Scientist: The target is the molybdopterin synthase sulfur carrier subunit from Agaricomycetes.

Target sequence: MTTPISSTPSASPPPPTITVLYFAGASTATGLTTEAVALPSTPLPLAELGALLAARHPHTNFSAVLAQSGWAVDEEMVDDPRAVVLKGGEEVAVICPVSGG

Starting minibinder: LPALVAAKYEQANGKDYLVLWDKNGKPILARIHKDGRVTSPNAIVRKLSNTEFIAEYEGETFLLRVDGKDVAVIPQ

Colleague: All structures and effects of substitutions here come from prediction, not measurement.

Scientist: The first mutant is Tyr17→Leu/Pro27→Trp. The binder's Tyr17 rests on target Leu21 and Phe23, and its Pro27 on target Met77 and Ile95. What happens?

Colleague: Predicted affinity falls sharply, and no reliable binding mode emerges. Either substitution could upset a hydrophobic contact.

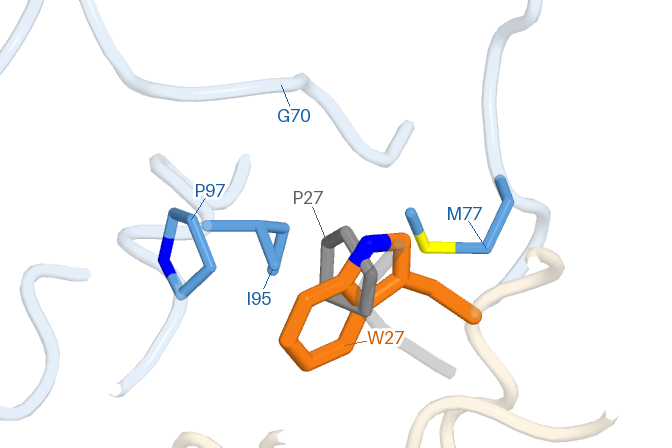
Pro27→Trp beside target Met77 and Ile95, with the old side chain gray, the new one orange and target residues blue. These views use one predicted model apiece and draw its polar contacts as dashes; the description keeps to bonds found in a majority of the models.

Scientist: And Val19→Met/Pro27→Leu? Val19, on the binder's second strand, only grazes target Phe23 and Ile95.

Colleague: It comes out far behind in the prediction, with no dependable placement. Both mutants replace the third-strand proline, a hint that its compact ring matters.

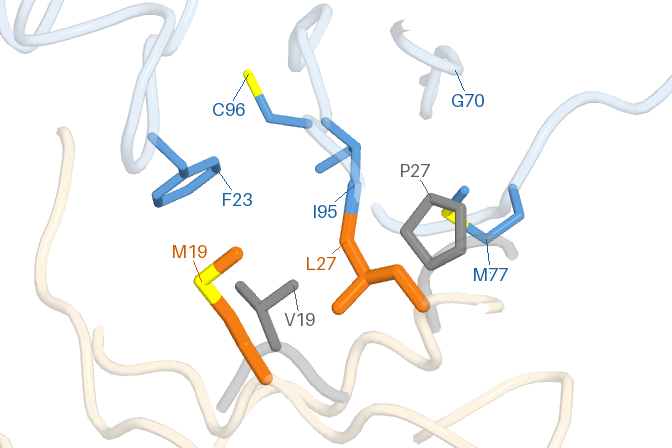
Val19→Met/Pro27→Leu near target Phe23, Met77 and Ile95.

Scientist: What about Glu10→Met/Tyr17→Ile? First-strand Glu10 lies against target Phe23 and hydrogen-bonds to the backbone of target Ala24.

Colleague: It underperforms badly in silico, and its docking is uncertain. Losing the carboxylate, the aromatic ring or both may be responsible.

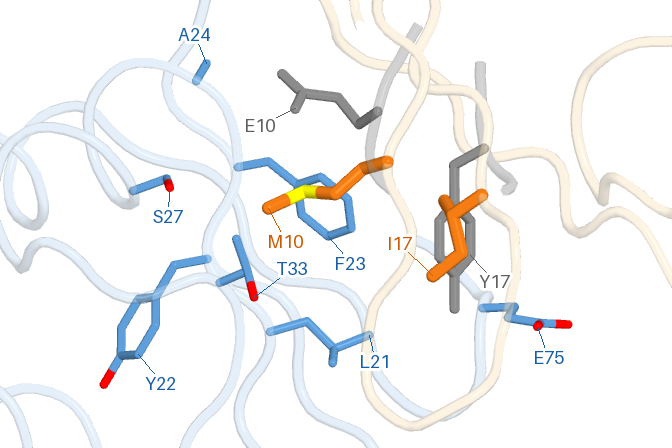
Glu10→Met/Tyr17→Ile near target Leu21, Phe23 and Ala24.

Scientist: Next is Glu10→Gly/Leu29→Asn. Leu29, on the third strand, meets target Phe23 and Ile95.

Colleague: Predicted affinity is far lower, without a credible complex. Glycine has no side chain and asparagine is polar, so both plausibly leave Phe23 poorly covered.

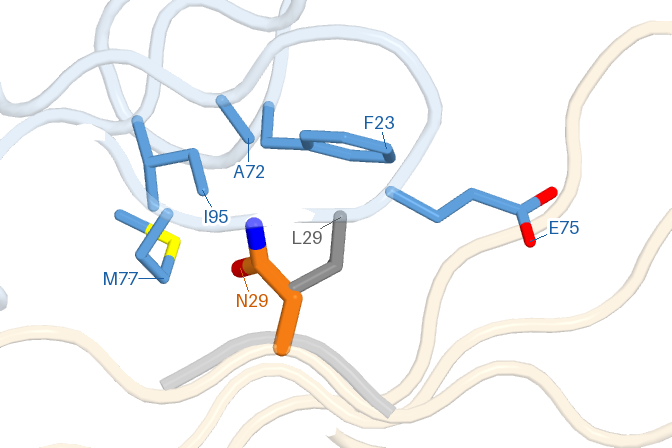
Leu29→Asn, laid onto the earlier design's pose, near target Phe23 and Ile95.

Scientist: How does Glu10→Ile/Asn13→Gln fare? Asn13, in a loop, touches target Leu21 and hydrogen-bonds to target Glu91.

Colleague: Predicted affinity decreases steeply, and the binder's position is unresolved. Isoleucine's side chain cannot hydrogen-bond, and the longer glutamine may miss Glu91.

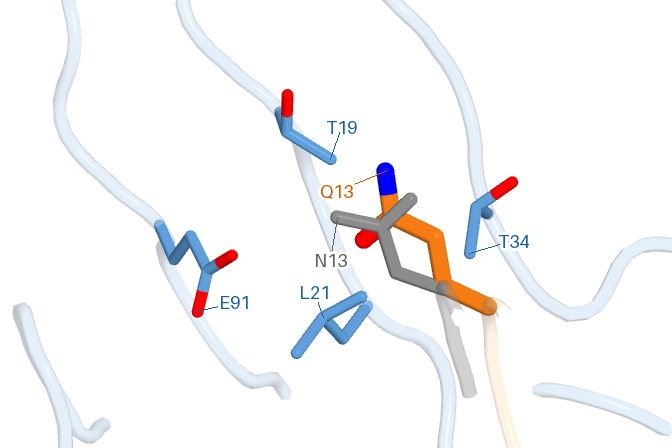
Asn13→Gln near target Leu21 and Glu91.

Scientist: Take Tyr17→His alone, where tyrosine spans target Leu21 and Phe23.

Colleague: It comes out behind in the prediction. Histidine keeps Phe23 but loses Leu21, suggesting that this patch needs a broader ring.

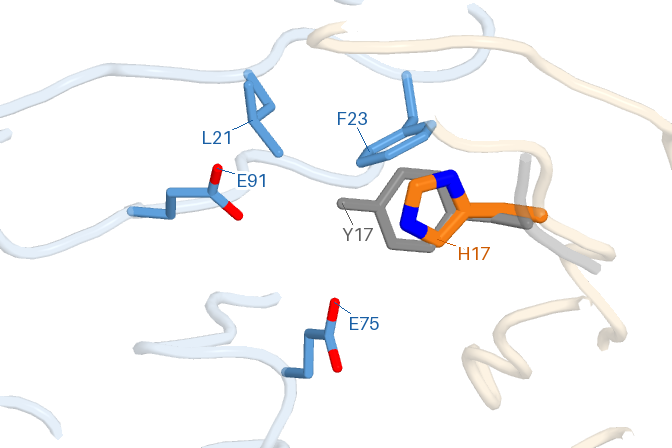
Tyr17→His near target Leu21 and Phe23.

Scientist: And Glu10→Gln/Lys15→Pro? Lys15, on the second strand, forms a salt bridge with target Glu91.

Colleague: This mutant falls far behind in the prediction and has no trustworthy pose. Proline removes the positive charge and may distort the strand, though glutamine's share is unknown.

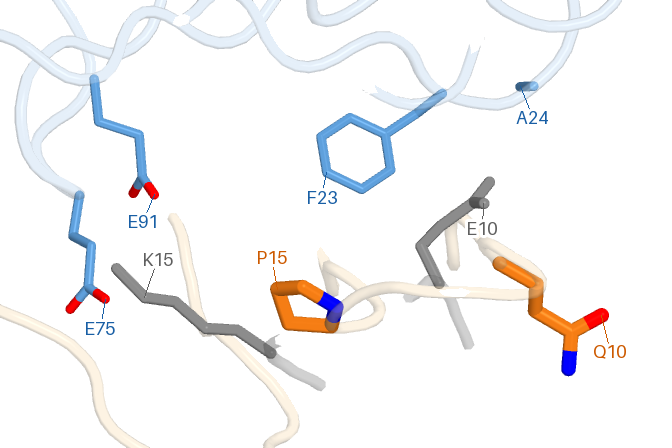
Glu10→Gln/Lys15→Pro near target Phe23, Ala24 and Glu91.

Scientist: What does Trp21→Val do? The binder's Trp21 sits against target Ala24, Pro97 and Val98, and hydrogen-bonds to the backbone of target Cys96.

Colleague: Predicted affinity is lower. Valine retains only Pro97, and binder Ala6 loses target Val98. New contacts from Tyr17 to target Glu75 and Val19 to target Ile95 apparently cannot replace the indole's surface and hydrogen bond.

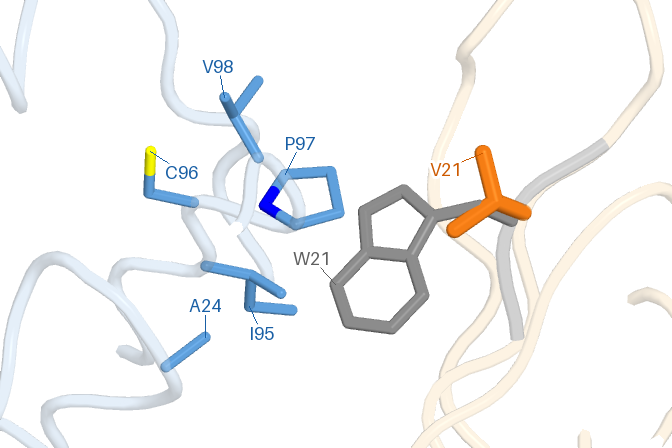
Trp21→Val near target Ala24, Cys96, Pro97 and Val98.

Scientist: Now Leu1→Ser, at the binder's N-terminus, which makes no lasting contact with the target.

Colleague: It outperforms the starting design in silico and becomes the running best. Serine makes no lasting contact either, so the interface doesn't explain the gain.

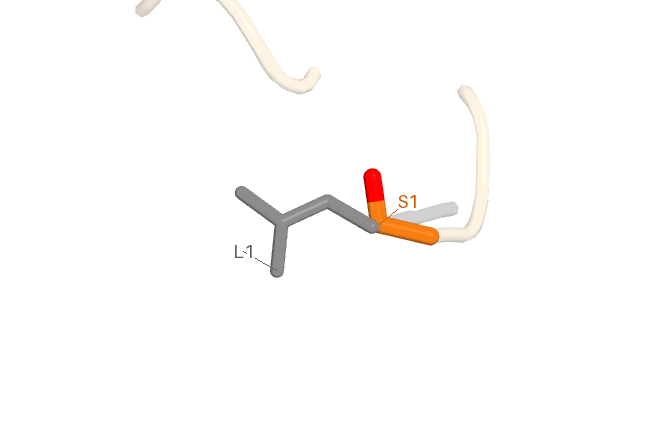
Leu1→Ser, with no target residue near enough to draw.

Scientist: On that background, what about Lys15→Pro/Pro41→His? Lys15 pairs with target Glu91, and Pro41, in a loop, leans on target Glu75 and Glu76.

Colleague: Predicted affinity falls a long way, with no convincing arrangement of the chains. Proline at 15 is again a suspect, but histidine's effect can't be separated from it.

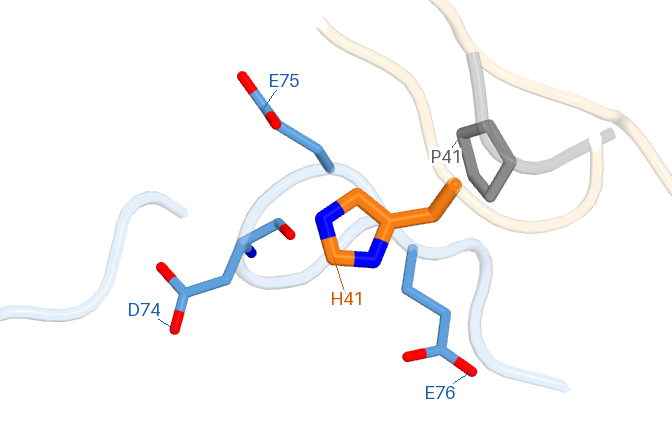
Pro41→His near target Glu75 and Glu76.

Scientist: And Asn42→Glu? That loop asparagine just brushes target Met77.

Colleague: Predicted affinity is essentially unchanged, so the substitution isn't kept. The longer glutamate settles against Met77, but that seems to add little.

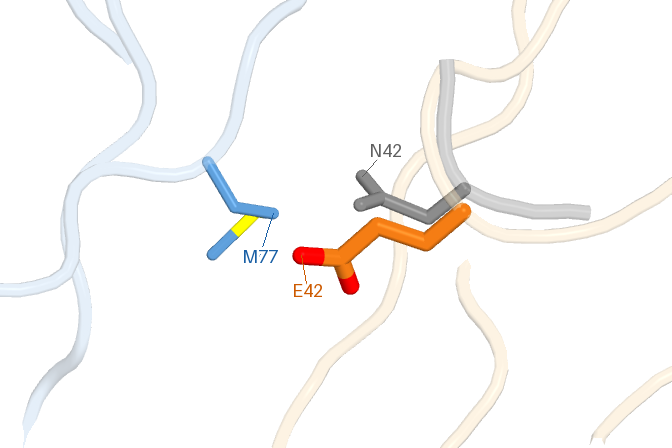
Asn42→Glu beside target Met77.

Scientist: Consider Ala12→Asp/Tyr17→Asn. First-strand Ala12 nestles against target Leu21, Phe23 and Thr33, sharing the first two with Tyr17.

Colleague: It underperforms heavily in silico and finds no reliable fit. A charge and a small polar amide probably suit this hydrophobic patch poorly.

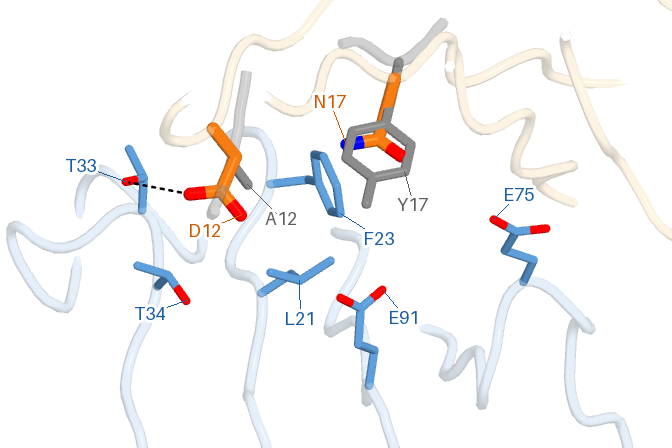
Ala12→Asp/Tyr17→Asn near target Leu21, Phe23 and Thr33.

Scientist: What of Val19→Ile/Pro41→Phe? Val19 hardly reaches target Phe23 and Ile95, while Pro41 contacts target Glu75 and Glu76.

Colleague: Predicted affinity rises, making this the running best. Isoleucine now packs against both hydrophobic residues, and phenylalanine lies along the same two glutamates. A filled gap or a broader loop contact could each explain it.

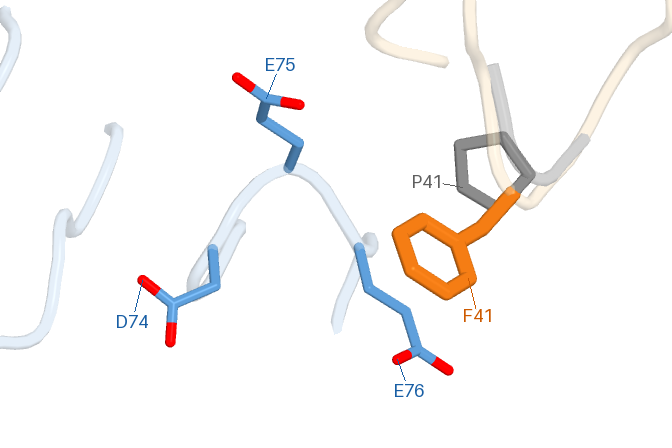
Pro41→Phe beside target Glu75 and Glu76.

Scientist: From there, Lys8→Arg/Arg31→Thr? Lys8 has no persistent partner, while third-strand Arg31 lies against target Glu75 and forms a salt bridge with it.

Colleague: Predicted affinity is much lower. Arg8 skims target Ala24. Thr31 still touches Glu75, and both it and binder Thr39 hydrogen-bond there, but neutral hydroxyls may be poor replacements for the charge pair.

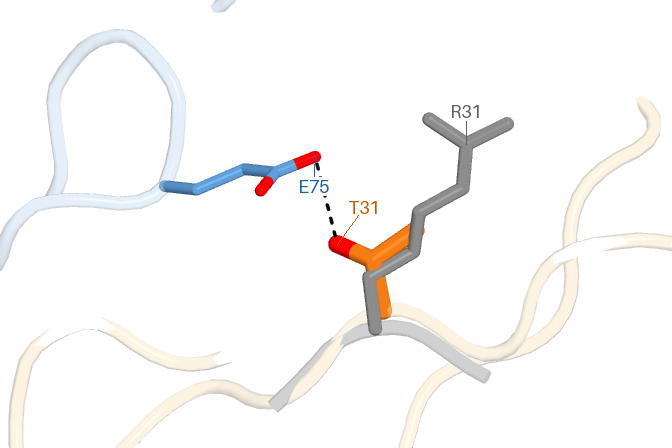
Arg31→Thr beside target Glu75.

Scientist: And Ala6→Ser/Leu29→Lys? Ala6 touches target Val98, and Leu29 covers target Phe23 and Ile95.

Colleague: It comes out well behind in the prediction. Ser6 scarcely reaches Val98. Lys29 keeps Phe23, trades Ile95 for target Ala93, and bonds to target Glu91 and the backbone of target Asp74. Binder Asn13 gains target Thr34 but loses its Glu91 bond, and Arg31 loses Glu75. The new charge may be disrupting established pairings.

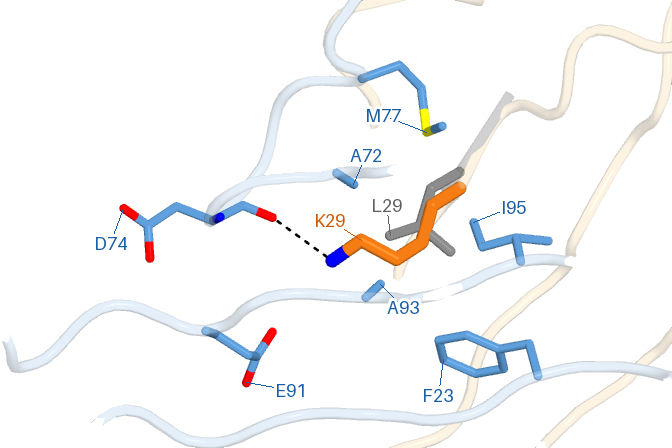
Leu29→Lys among target Phe23, Asp74, Glu91, Ala93 and Ile95.

Scientist: What about Pro27→Trp by itself, where proline meets target Met77 and Ile95?

Colleague: Predicted affinity decreases greatly. Tryptophan keeps both, adds target Gly70, Cys96 and Pro97, and hydrogen-bonds to the Cys96 backbone. However, binder Trp21 loses its own Cys96 bond and Pro97 contact, and Ile19 loses Ile95. The bulky ring seems to displace its neighbors.

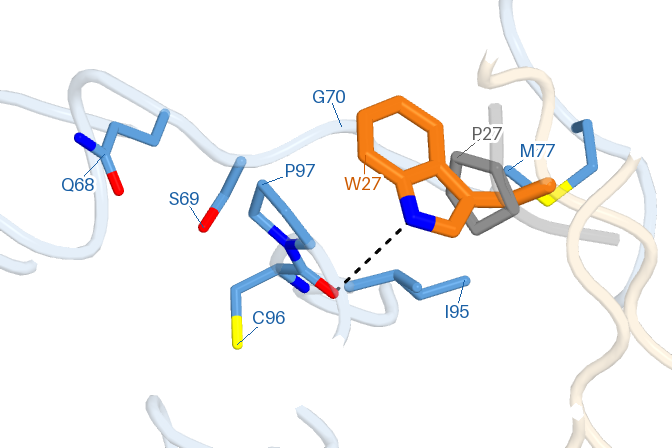
Pro27→Trp among target Gly70, Met77, Ile95, Cys96 and Pro97.

Scientist: And Tyr17→Trp/Asn42→Glu? Tyr17 sits on target Leu21 and Phe23, and Asn42 now rests on target Met77.

Colleague: It comes out ahead of the running best in the prediction, and both substitutions stay. Trp17 keeps both partners and extends to target Glu75 and Glu91. Glu42 adds a hydrogen bond to the Met77 backbone, and binder Asn13 regains target Leu21. Since Asn42→Glu alone was neutral on an earlier background, the larger ring is the likelier contributor.

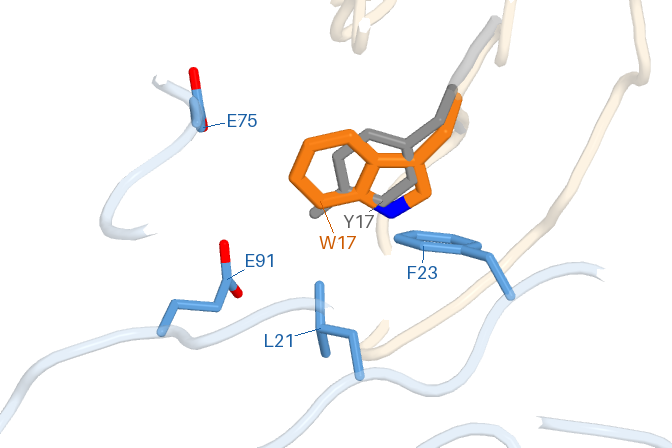
Tyr17→Trp near target Leu21, Phe23, Glu75 and Glu91.

Scientist: Which design is best overall?

Colleague: That last one, carrying Leu1→Ser/Tyr17→Trp/Val19→Ile/Pro41→Phe/Asn42→Glu. Its predicted affinity is far higher than the starting design's, and its interface is modelled with confidence.

Final sequence: SPALVAAKYEQANGKDWLILWDKNGKPILARIHKDGRVTSFEAIVRKLSNTEFIAEYEGETFLLRVDGKDVAVIPQ

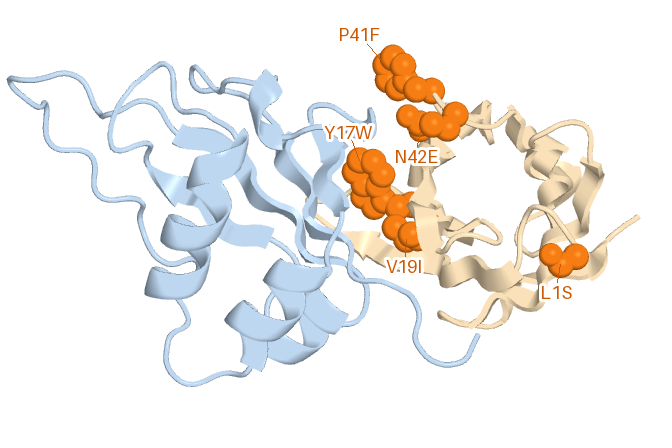
The final complex, with the target pale blue, the binder pale orange and side chains that differ from the start as orange spheres.

Scientist: So what does this target want from a binder?

Colleague: The predictions favor hydrophobic cover over target Leu21, Phe23 and Ile95. On the binder, that means a large aromatic at 17, small Ala12, aliphatic Ile19 and Leu29, and compact Pro27. Trp21 fits against target Pro97 and Val98 while bonding to the Cys96 backbone, with Ala6 alongside.

Around that core, they favor binder Lys15, Lys26 and Arg31 facing target Glu91, Asp79 and Glu75, respectively, plus hydrogen bonds from Glu10 and Asn13. Phe41 and Glu42 suit the target loop from Glu75 to Met77. Several of these preferences rest on paired substitutions, and Lys26 is untested.

They disfavor smaller side chains at 17 or 21 and bulk at 27. Less certainly, they also disfavor replacing Glu10 or Arg31, proline at 15, and polar or charged residues at 12 or 29.